Student: How does a small helical binder grip a surface rich in methionine, proline and leucine, whose side chains offer so little for hydrogen bonding? The target is a bacterial limonene-1,2-epoxide hydrolase domain-containing protein.

Target sequence: MTPLETVNAFIQALENRNVDAAVALVSDNCEYDNVPMGKVFGPEAISTMLKPMIEGCSEVAWPVHREAATGNYVFNERTDKFHMPFGWLEIPVTGVWEVIDGKITLWRDYFDMQTYLKQLPSA

Starting binder: SEKELRSLRTIIKFYKALIKRYELNLVRVARDKKETRHRLKTGASESEEDDRTLLRDLEQERVNTKESKAVVKAKLKKVEEEYKRAQ

Predicted starting complex, target first:
Amino acid sequence: MTPLETVNAFIQALENRNVDAAVALVSDNCEYDNVPMGKVFGPEAISTMLKPMIEGCSEVAWPVHREAATGNYVFNERTDKFHMPFGWLEIPVTGVWEVIDGKITLWRDYFDMQTYLKQLPSA
Amino acid sequence: SEKELRSLRTIIKFYKALIKRYELNLVRVARDKKETRHRLKTGASESEEDDRTLLRDLEQERVNTKESKAVVKAKLKKVEEEYKRAQ
């Protein structure tokens, strides 16, 4: 798979709510960097972070609006949508990815933390 | 209702995971600050200006992470109170 195909396969696995299939596409030392929220490394940590969100929603949709690839790098602009019990959580995200030998080695998401927190209900 | 209780349990689990994520980030920030200070102290820094900038950025990240954690903790408390009332 090309780097672009690898990233889009990762997104598709999450849209299918299959975290195990998604983390099978990351390298052993993959850096997952949610810029406003911090970094974790590797498939186990990434799975632990993704599962509570993915398992807590009834639908996952990450429409990719724009994308480009050059060498090992992939760039996309998307809206990450999660259908939670309180309704849709929708986060505009720009992602920077690196793919080496068919594995994601970097997943860095830029987004506005206040946009995220404002959508979380208080009760 | 049973549906309402399931929804509240899902939200509680999600907020607890988010708080844990912030706690883990605070641990990482503390480790990175310690390592960066060590490089500066021992002369191992490739660029002292870059490492001093990194320390300032890590401190800002610590503050932002603590603020975000506090917001989610307050929301969790209210949802937990609602869960108790619905039981």
């Amino acid at each position: 798979m090309t780097p672009l195909e690898t990233v889009n396969a990762f997104i598709q696995a999450l849209e299918n709510r299959n975290v195990d299939a998604a983390v099978a596409l990351v390298s052993d030392n993959c850096e997952y960097d949610n810029v406003p929220m911090g970094k974790v490394f590797g498939p186990e940590a990434i799975s632990t972070m993704l599962k509570p969100m993915i398992e807590g929603c009834s639908e996952v949709a990450w429409p990719v609006h724009r994308e480009a690839a050059t060498g090992n790098y992939v760039f996309n602009e998307r809206t990450d949508k999660f259908h939670m019990p309180f309704g849709w959580l929708e986060i505009p995200v720009t992602g920077v990815w690196e793919v080496i030998d068919g594995k994601i080695t970097l997943w860095r998401d830029y987004f506005d933390m206040q946009t995220y927190l404002k959508q979380l209900p208080s009760a | 209702s049973e549906k309402e209780l399931r929804s509240l349990r899902t939200i509680i689990k999600f907020y607890k995971a988010l708080i844990k994520r912030y706690e883990l980030n605070l641990v990482r920030v503390a480790r990175d600050k310690k390592e960066t200070r060590h490089r500066l102290k021992t002369g191992a820094s490739e660029s002292e200006e870059d490492d001093r900038t990194l320390l300032r950025d890590l401190e800002q990240e610590r503050v932002n992470t603590k603020e975000s954690k506090a917001v989610v903790k307050a929301k969790l408390k209210k949802v937990e109170e609602e869960y108790k009332r619905a039981q």

Tutor: Such a surface generally calls for closely fitting nonpolar groups, with exposed backbone supplying polar partners. Every structure and binding effect here is computed rather than measured.

Student: Binder Asn25 rests against target Gly38. What does p.Asn25Phe do?

Tutor: It is predicted to weaken binding. No reliable bound arrangement emerges, so a poor fit for the phenyl ring is only a guess.

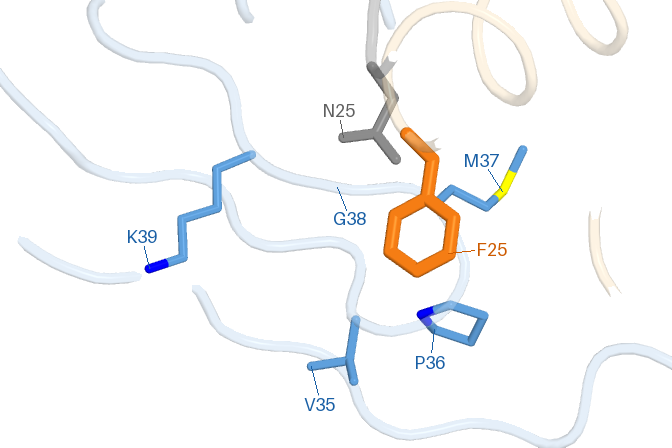
Binder p.Asn25Phe, with the old side chain gray, the new one orange, and target residues Val35 to Lys39 blue. These views use one predicted model apiece and draw its polar contacts as dashes; the text counts only contacts that most of the models share.

Student: And p.Asn25His, beside that same glycine?

Tutor: Predicted binding is about unchanged, so the start remains the current lead. Histidine touches target Met37 and Gly38, and its smaller, polar ring may be easier to accommodate.

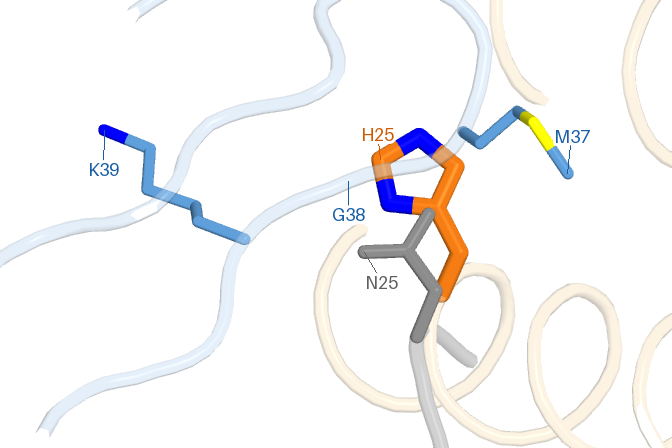
Binder p.Asn25His beside target Met37, Gly38 and Lys39.

Student: Binder Ser7 grazes target Pro85, while binder Lys75 lies along target Leu120 to Ser122 and hydrogen-bonds to the Leu120 backbone. What about p.Ser7Met/p.Lys75Tyr?

Tutor: This variant is expected to be a much weaker binder, and its placement is uncertain. Losing lysine's hydrogen bond may matter, but the substitutions cannot be judged separately.

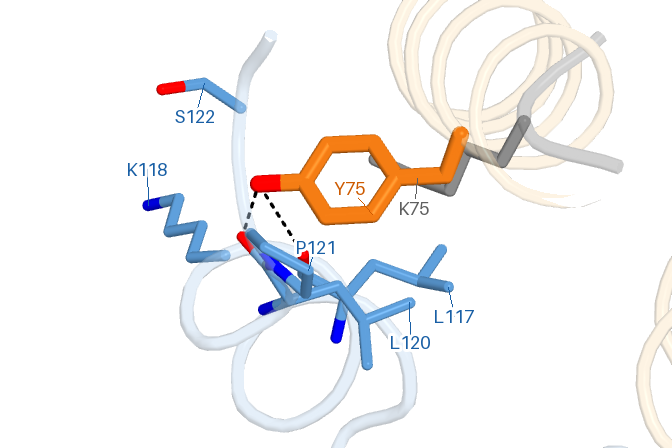
Binder p.Lys75Tyr near target Leu117, Leu120, Pro121 and Ser122.

Student: Binder Arg21 contacts target Asn34, Met37 and Met49. How does p.Arg21Lys fare?

Tutor: It is predicted to weaken binding and yields no dependable complex. Positive charge alone apparently cannot replace arginine's reach and flat guanidinium group.

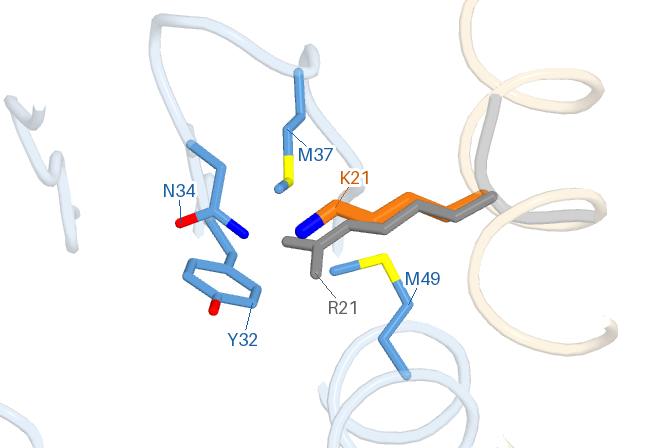
Binder p.Arg21Lys among target Tyr32, Asn34, Met37 and Met49.

Student: Suppose that arginine changes together with the serine by target Pro85, in p.Ser7Gln/p.Arg21Ile?

Tutor: A far weaker binder is expected, with no trustworthy geometry. Short, branched isoleucine may fail to span arginine's patch, though glutamine could contribute too.

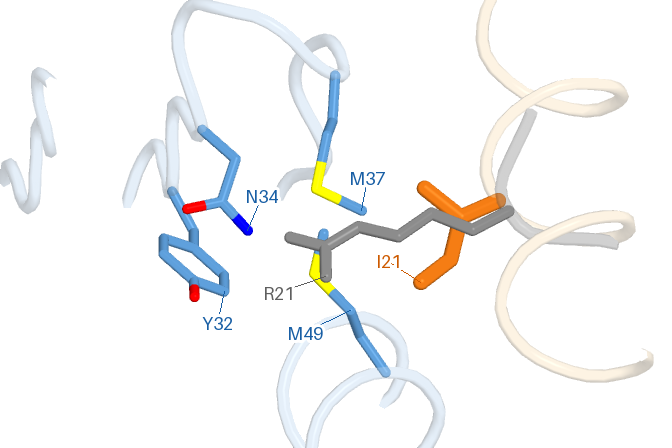
Binder p.Arg21Ile with target Tyr32, Asn34, Met37 and Met49.

Student: Binder Lys78 leans on target Ser122. What follows from p.Lys78Gly?

Tutor: It is predicted to strengthen binding, and this variant becomes the current lead. Glycine only brushes target Ser122 and Ala123, so removing the long side chain may give the target's tail room.

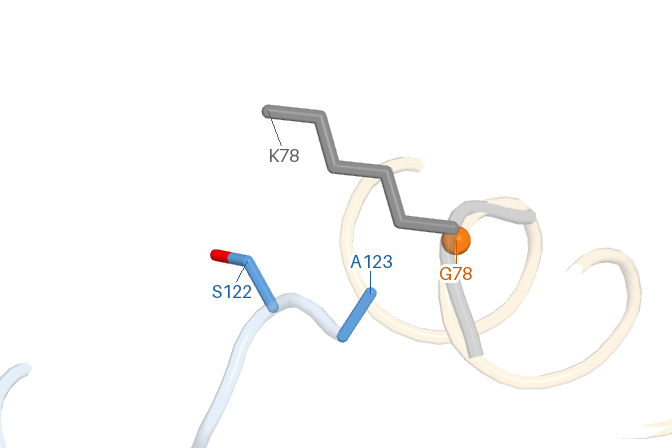
Binder p.Lys78Gly beside target Ser122 and Ala123.

Student: In this lead, binder Leu18 sits against target Tyr116. What about p.Leu18Val?

Tutor: That is predicted to weaken binding sharply. Valine touches target Met37 instead, and binder Ser7 and Ile11 lose target Pro85. Branching next to the backbone may shift how the helix sits.

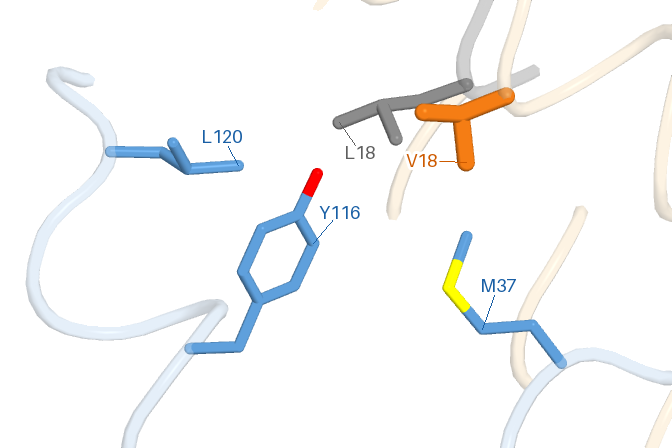
Binder p.Leu18Val near target Met37, Tyr116 and Leu120.

Student: Binder Tyr15 touches target Leu120 and hydrogen-bonds to the backbone of target Pro121. And p.Tyr15Phe?

Tutor: It is expected to be a weaker binder. The ring contacts both residues, but the hydrogen bond disappears with the hydroxyl, which probably explains the cost.

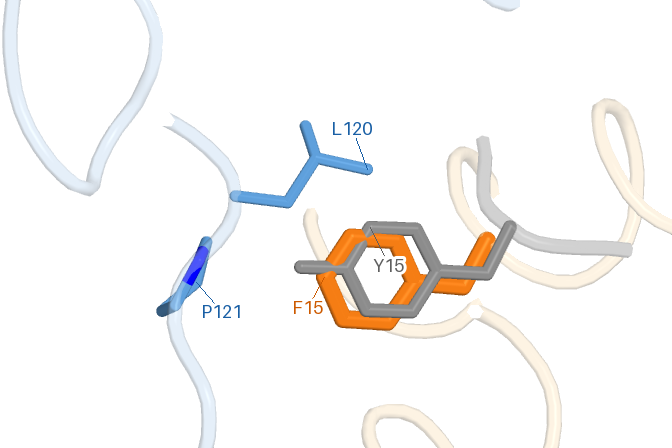
Binder p.Tyr15Phe with target Leu120 and Pro121.

Student: Binder Val72 just skims target Leu117. What does p.Val72Ala do?

Tutor: It is predicted to weaken binding greatly, leaving no credible bound structure. So faint a contact does not explain this; valine might support the binder's own fold.

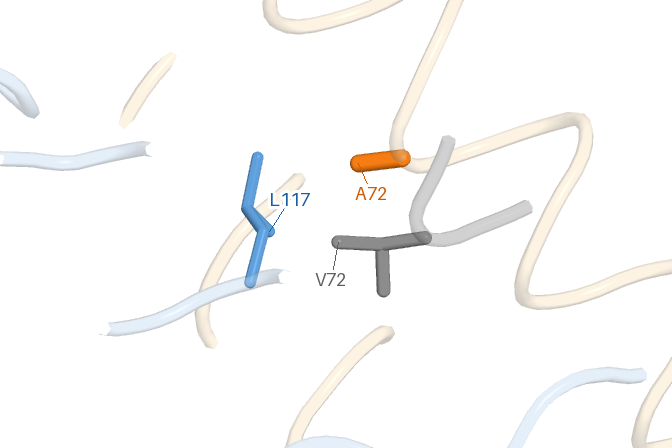
Binder p.Val72Ala near target Leu117.

Student: Back to binder Arg21, against target Asn34, Met37 and Met49: what of p.Arg21Tyr?

Tutor: A weaker binder is expected. Tyrosine adds contacts with target Tyr32, Gly38 and Val40 and hydrogen-bonds to Asn34 and Gly38, yet binder Ile11 loses target Pro85. Local gains may come at the expense of fit elsewhere.

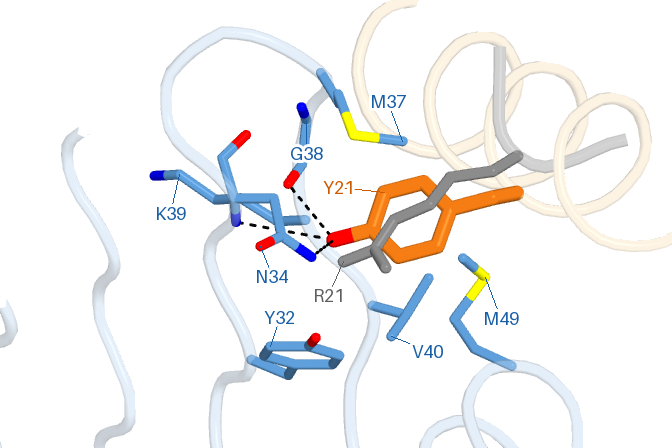
Binder p.Arg21Tyr among target Tyr32, Asn34, Met37, Gly38, Val40 and Met49.

Student: Binder Val79 lightly meets target Pro121 to Ala123. How does p.Val79Leu compare?

Tutor: It is predicted to weaken binding substantially. Leucine settles against target Ser122 and Ala123, while binder Phe14 loses target Tyr116 and Leu120. In this background, extra bulk at the edge may disturb the center.

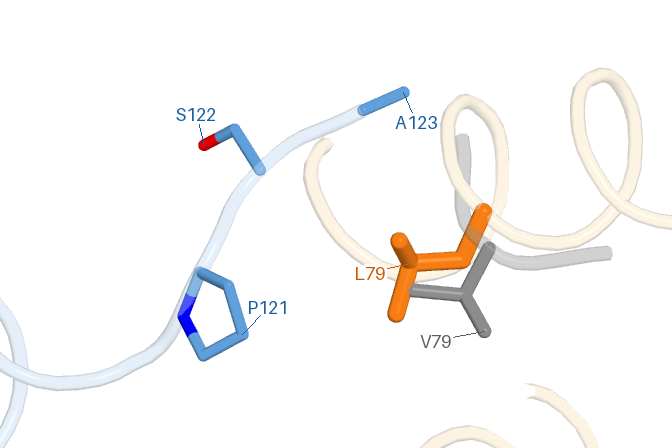
Binder p.Val79Leu beside target Pro121, Ser122 and Ala123.

Student: What about p.Leu18Ile, at the binder leucine facing target Tyr116?

Tutor: This is expected to be a much weaker binder. Isoleucine keeps that contact and adds target Met37, but binder Val71 loses target Leu117. As with valine, branching near the backbone seems unsuitable here.

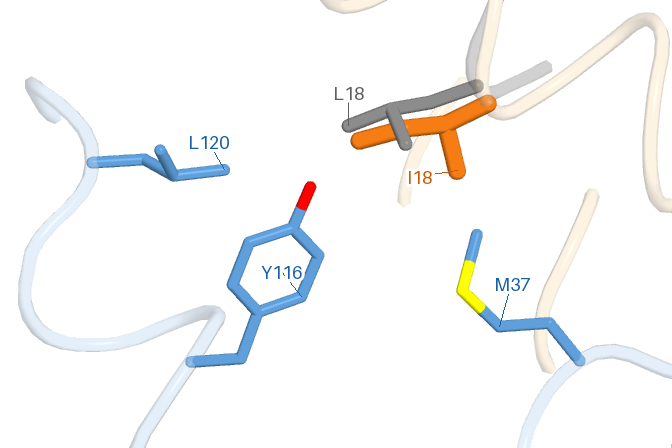
Binder p.Leu18Ile near target Met37, Tyr116 and Leu120.

Student: Binder Ser7 lies against target Pro85 in the current lead. And p.Ser7Asp?

Tutor: A stronger binder is expected, so aspartate joins Gly78 in the current lead. It still touches target Pro85. Far away, target Ser122 gains a backbone hydrogen bond with binder Val79 and loses a hydrogen bond with binder Lys75. The local contacts leave the gain unexplained.

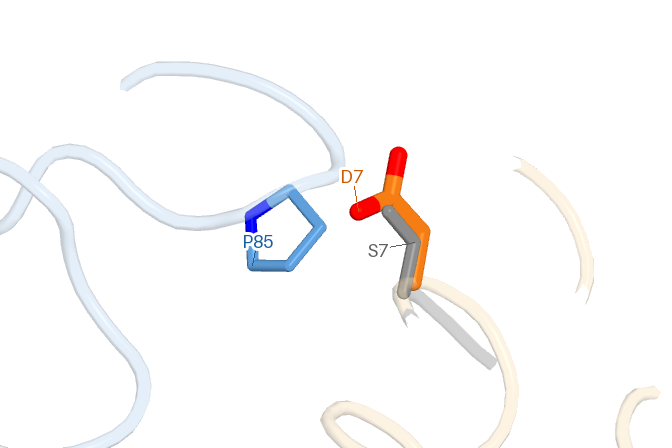
Binder p.Ser7Asp beside target Pro85.

Student: Binder Arg28 has no lasting target contact, and binder Lys75 still bonds to the backbone of target Leu120. What does p.Arg28Tyr/p.Lys75Trp do?

Tutor: The pair is predicted to weaken binding severely, with no convincing placement. An aromatic ring again replaces lysine, suggesting that lysine matters, although neither variant isolates it.

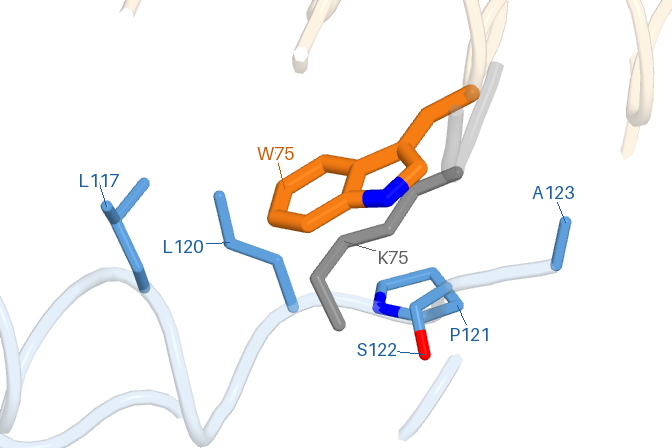
Binder p.Lys75Trp near target Leu117 and Leu120 to Ala123.

Student: Binder Tyr22 contacts target Met37 and Met113, while binder Leu24 has no consistent target partner. What about p.Tyr22Phe/p.Leu24Asp?

Tutor: Together they are predicted to strengthen binding, and both enter the current lead. Phenylalanine keeps both methionines, and aspartate remains off the interface. A less polar ring may suit methionine, or aspartate may suit solvent; either could be responsible.

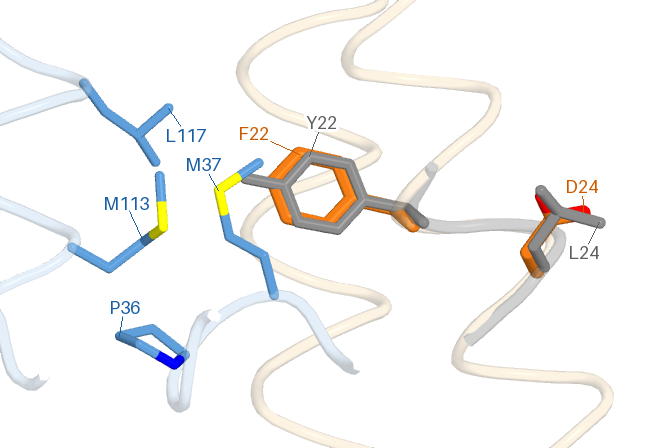
Binder p.Tyr22Phe/p.Leu24Asp with target Pro36, Met37, Met113 and Leu117.

Student: Binder Val79 now touches target Ala123 and shares a backbone hydrogen bond with target Ser122. What does p.Val79Leu do here?

Tutor: Predicted binding stays about level, so valine is kept. Leucine touches target Ala123 without that backbone bond, while binder Lys75 gains a hydrogen bond to target Ser122. Binder Phe14 loses target Leu120 but this time keeps Tyr116, perhaps explaining why this background tolerates the substitution.

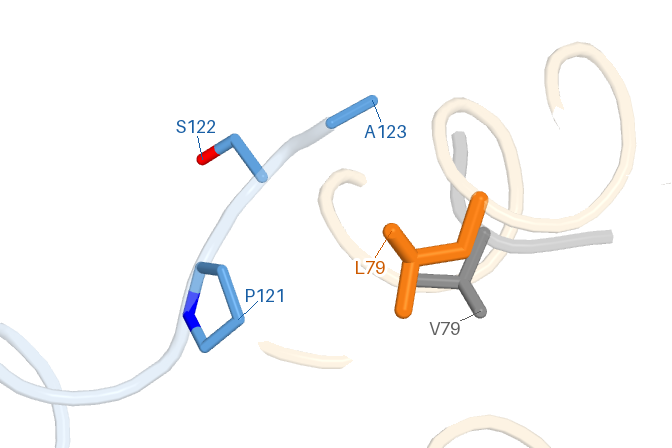
Binder p.Val79Leu with target Pro121, Ser122 and Ala123.

Student: Which variant ranks best overall?

Tutor: The one carrying p.Ser7Asp/p.Tyr22Phe/p.Leu24Asp/p.Lys78Gly, which is expected to be a far stronger binder than the start.

Its sequence: SEKELRDLRTIIKFYKALIKRFEDNLVRVARDKKETRHRLKTGASESEEDDRTLLRDLEQERVNTKESKAVVKAKLKGVEEEYKRAQ

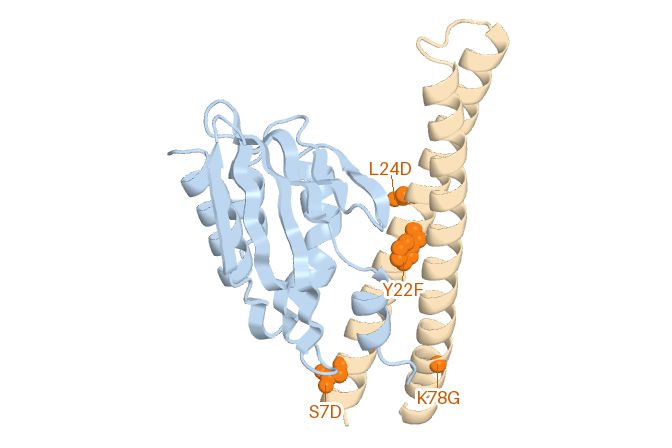
The whole complex, with the target pale blue, the binder pale orange, and side chains that differ from the start as orange spheres.

Student: So what does this target want from a binder?

Tutor: The predictions favor a nonpolar face flanked by hydrogen bonds to the target's backbone. On the binder's first helix, Ile11 meets target Pro85 and Phe86, and Phe14 meets target Met53, Met84, Tyr116 and Leu120, though neither position is varied. Along that helix, the predictions favor tyrosine's hydroxyl at 15, leucine at 18, arginine at 21, aspartate at 7, and Phe22 together with Asp24. On the second, where binder Val71 meets target Leu117, they favor valine at 72, glycine at 78 and probably lysine at 75, with valine the safer choice at 79.

They argue against valine or isoleucine at 18, lysine or tyrosine at 21, phenylalanine at 15 or 25, alanine at 72 and, less certainly, aromatic rings at 75.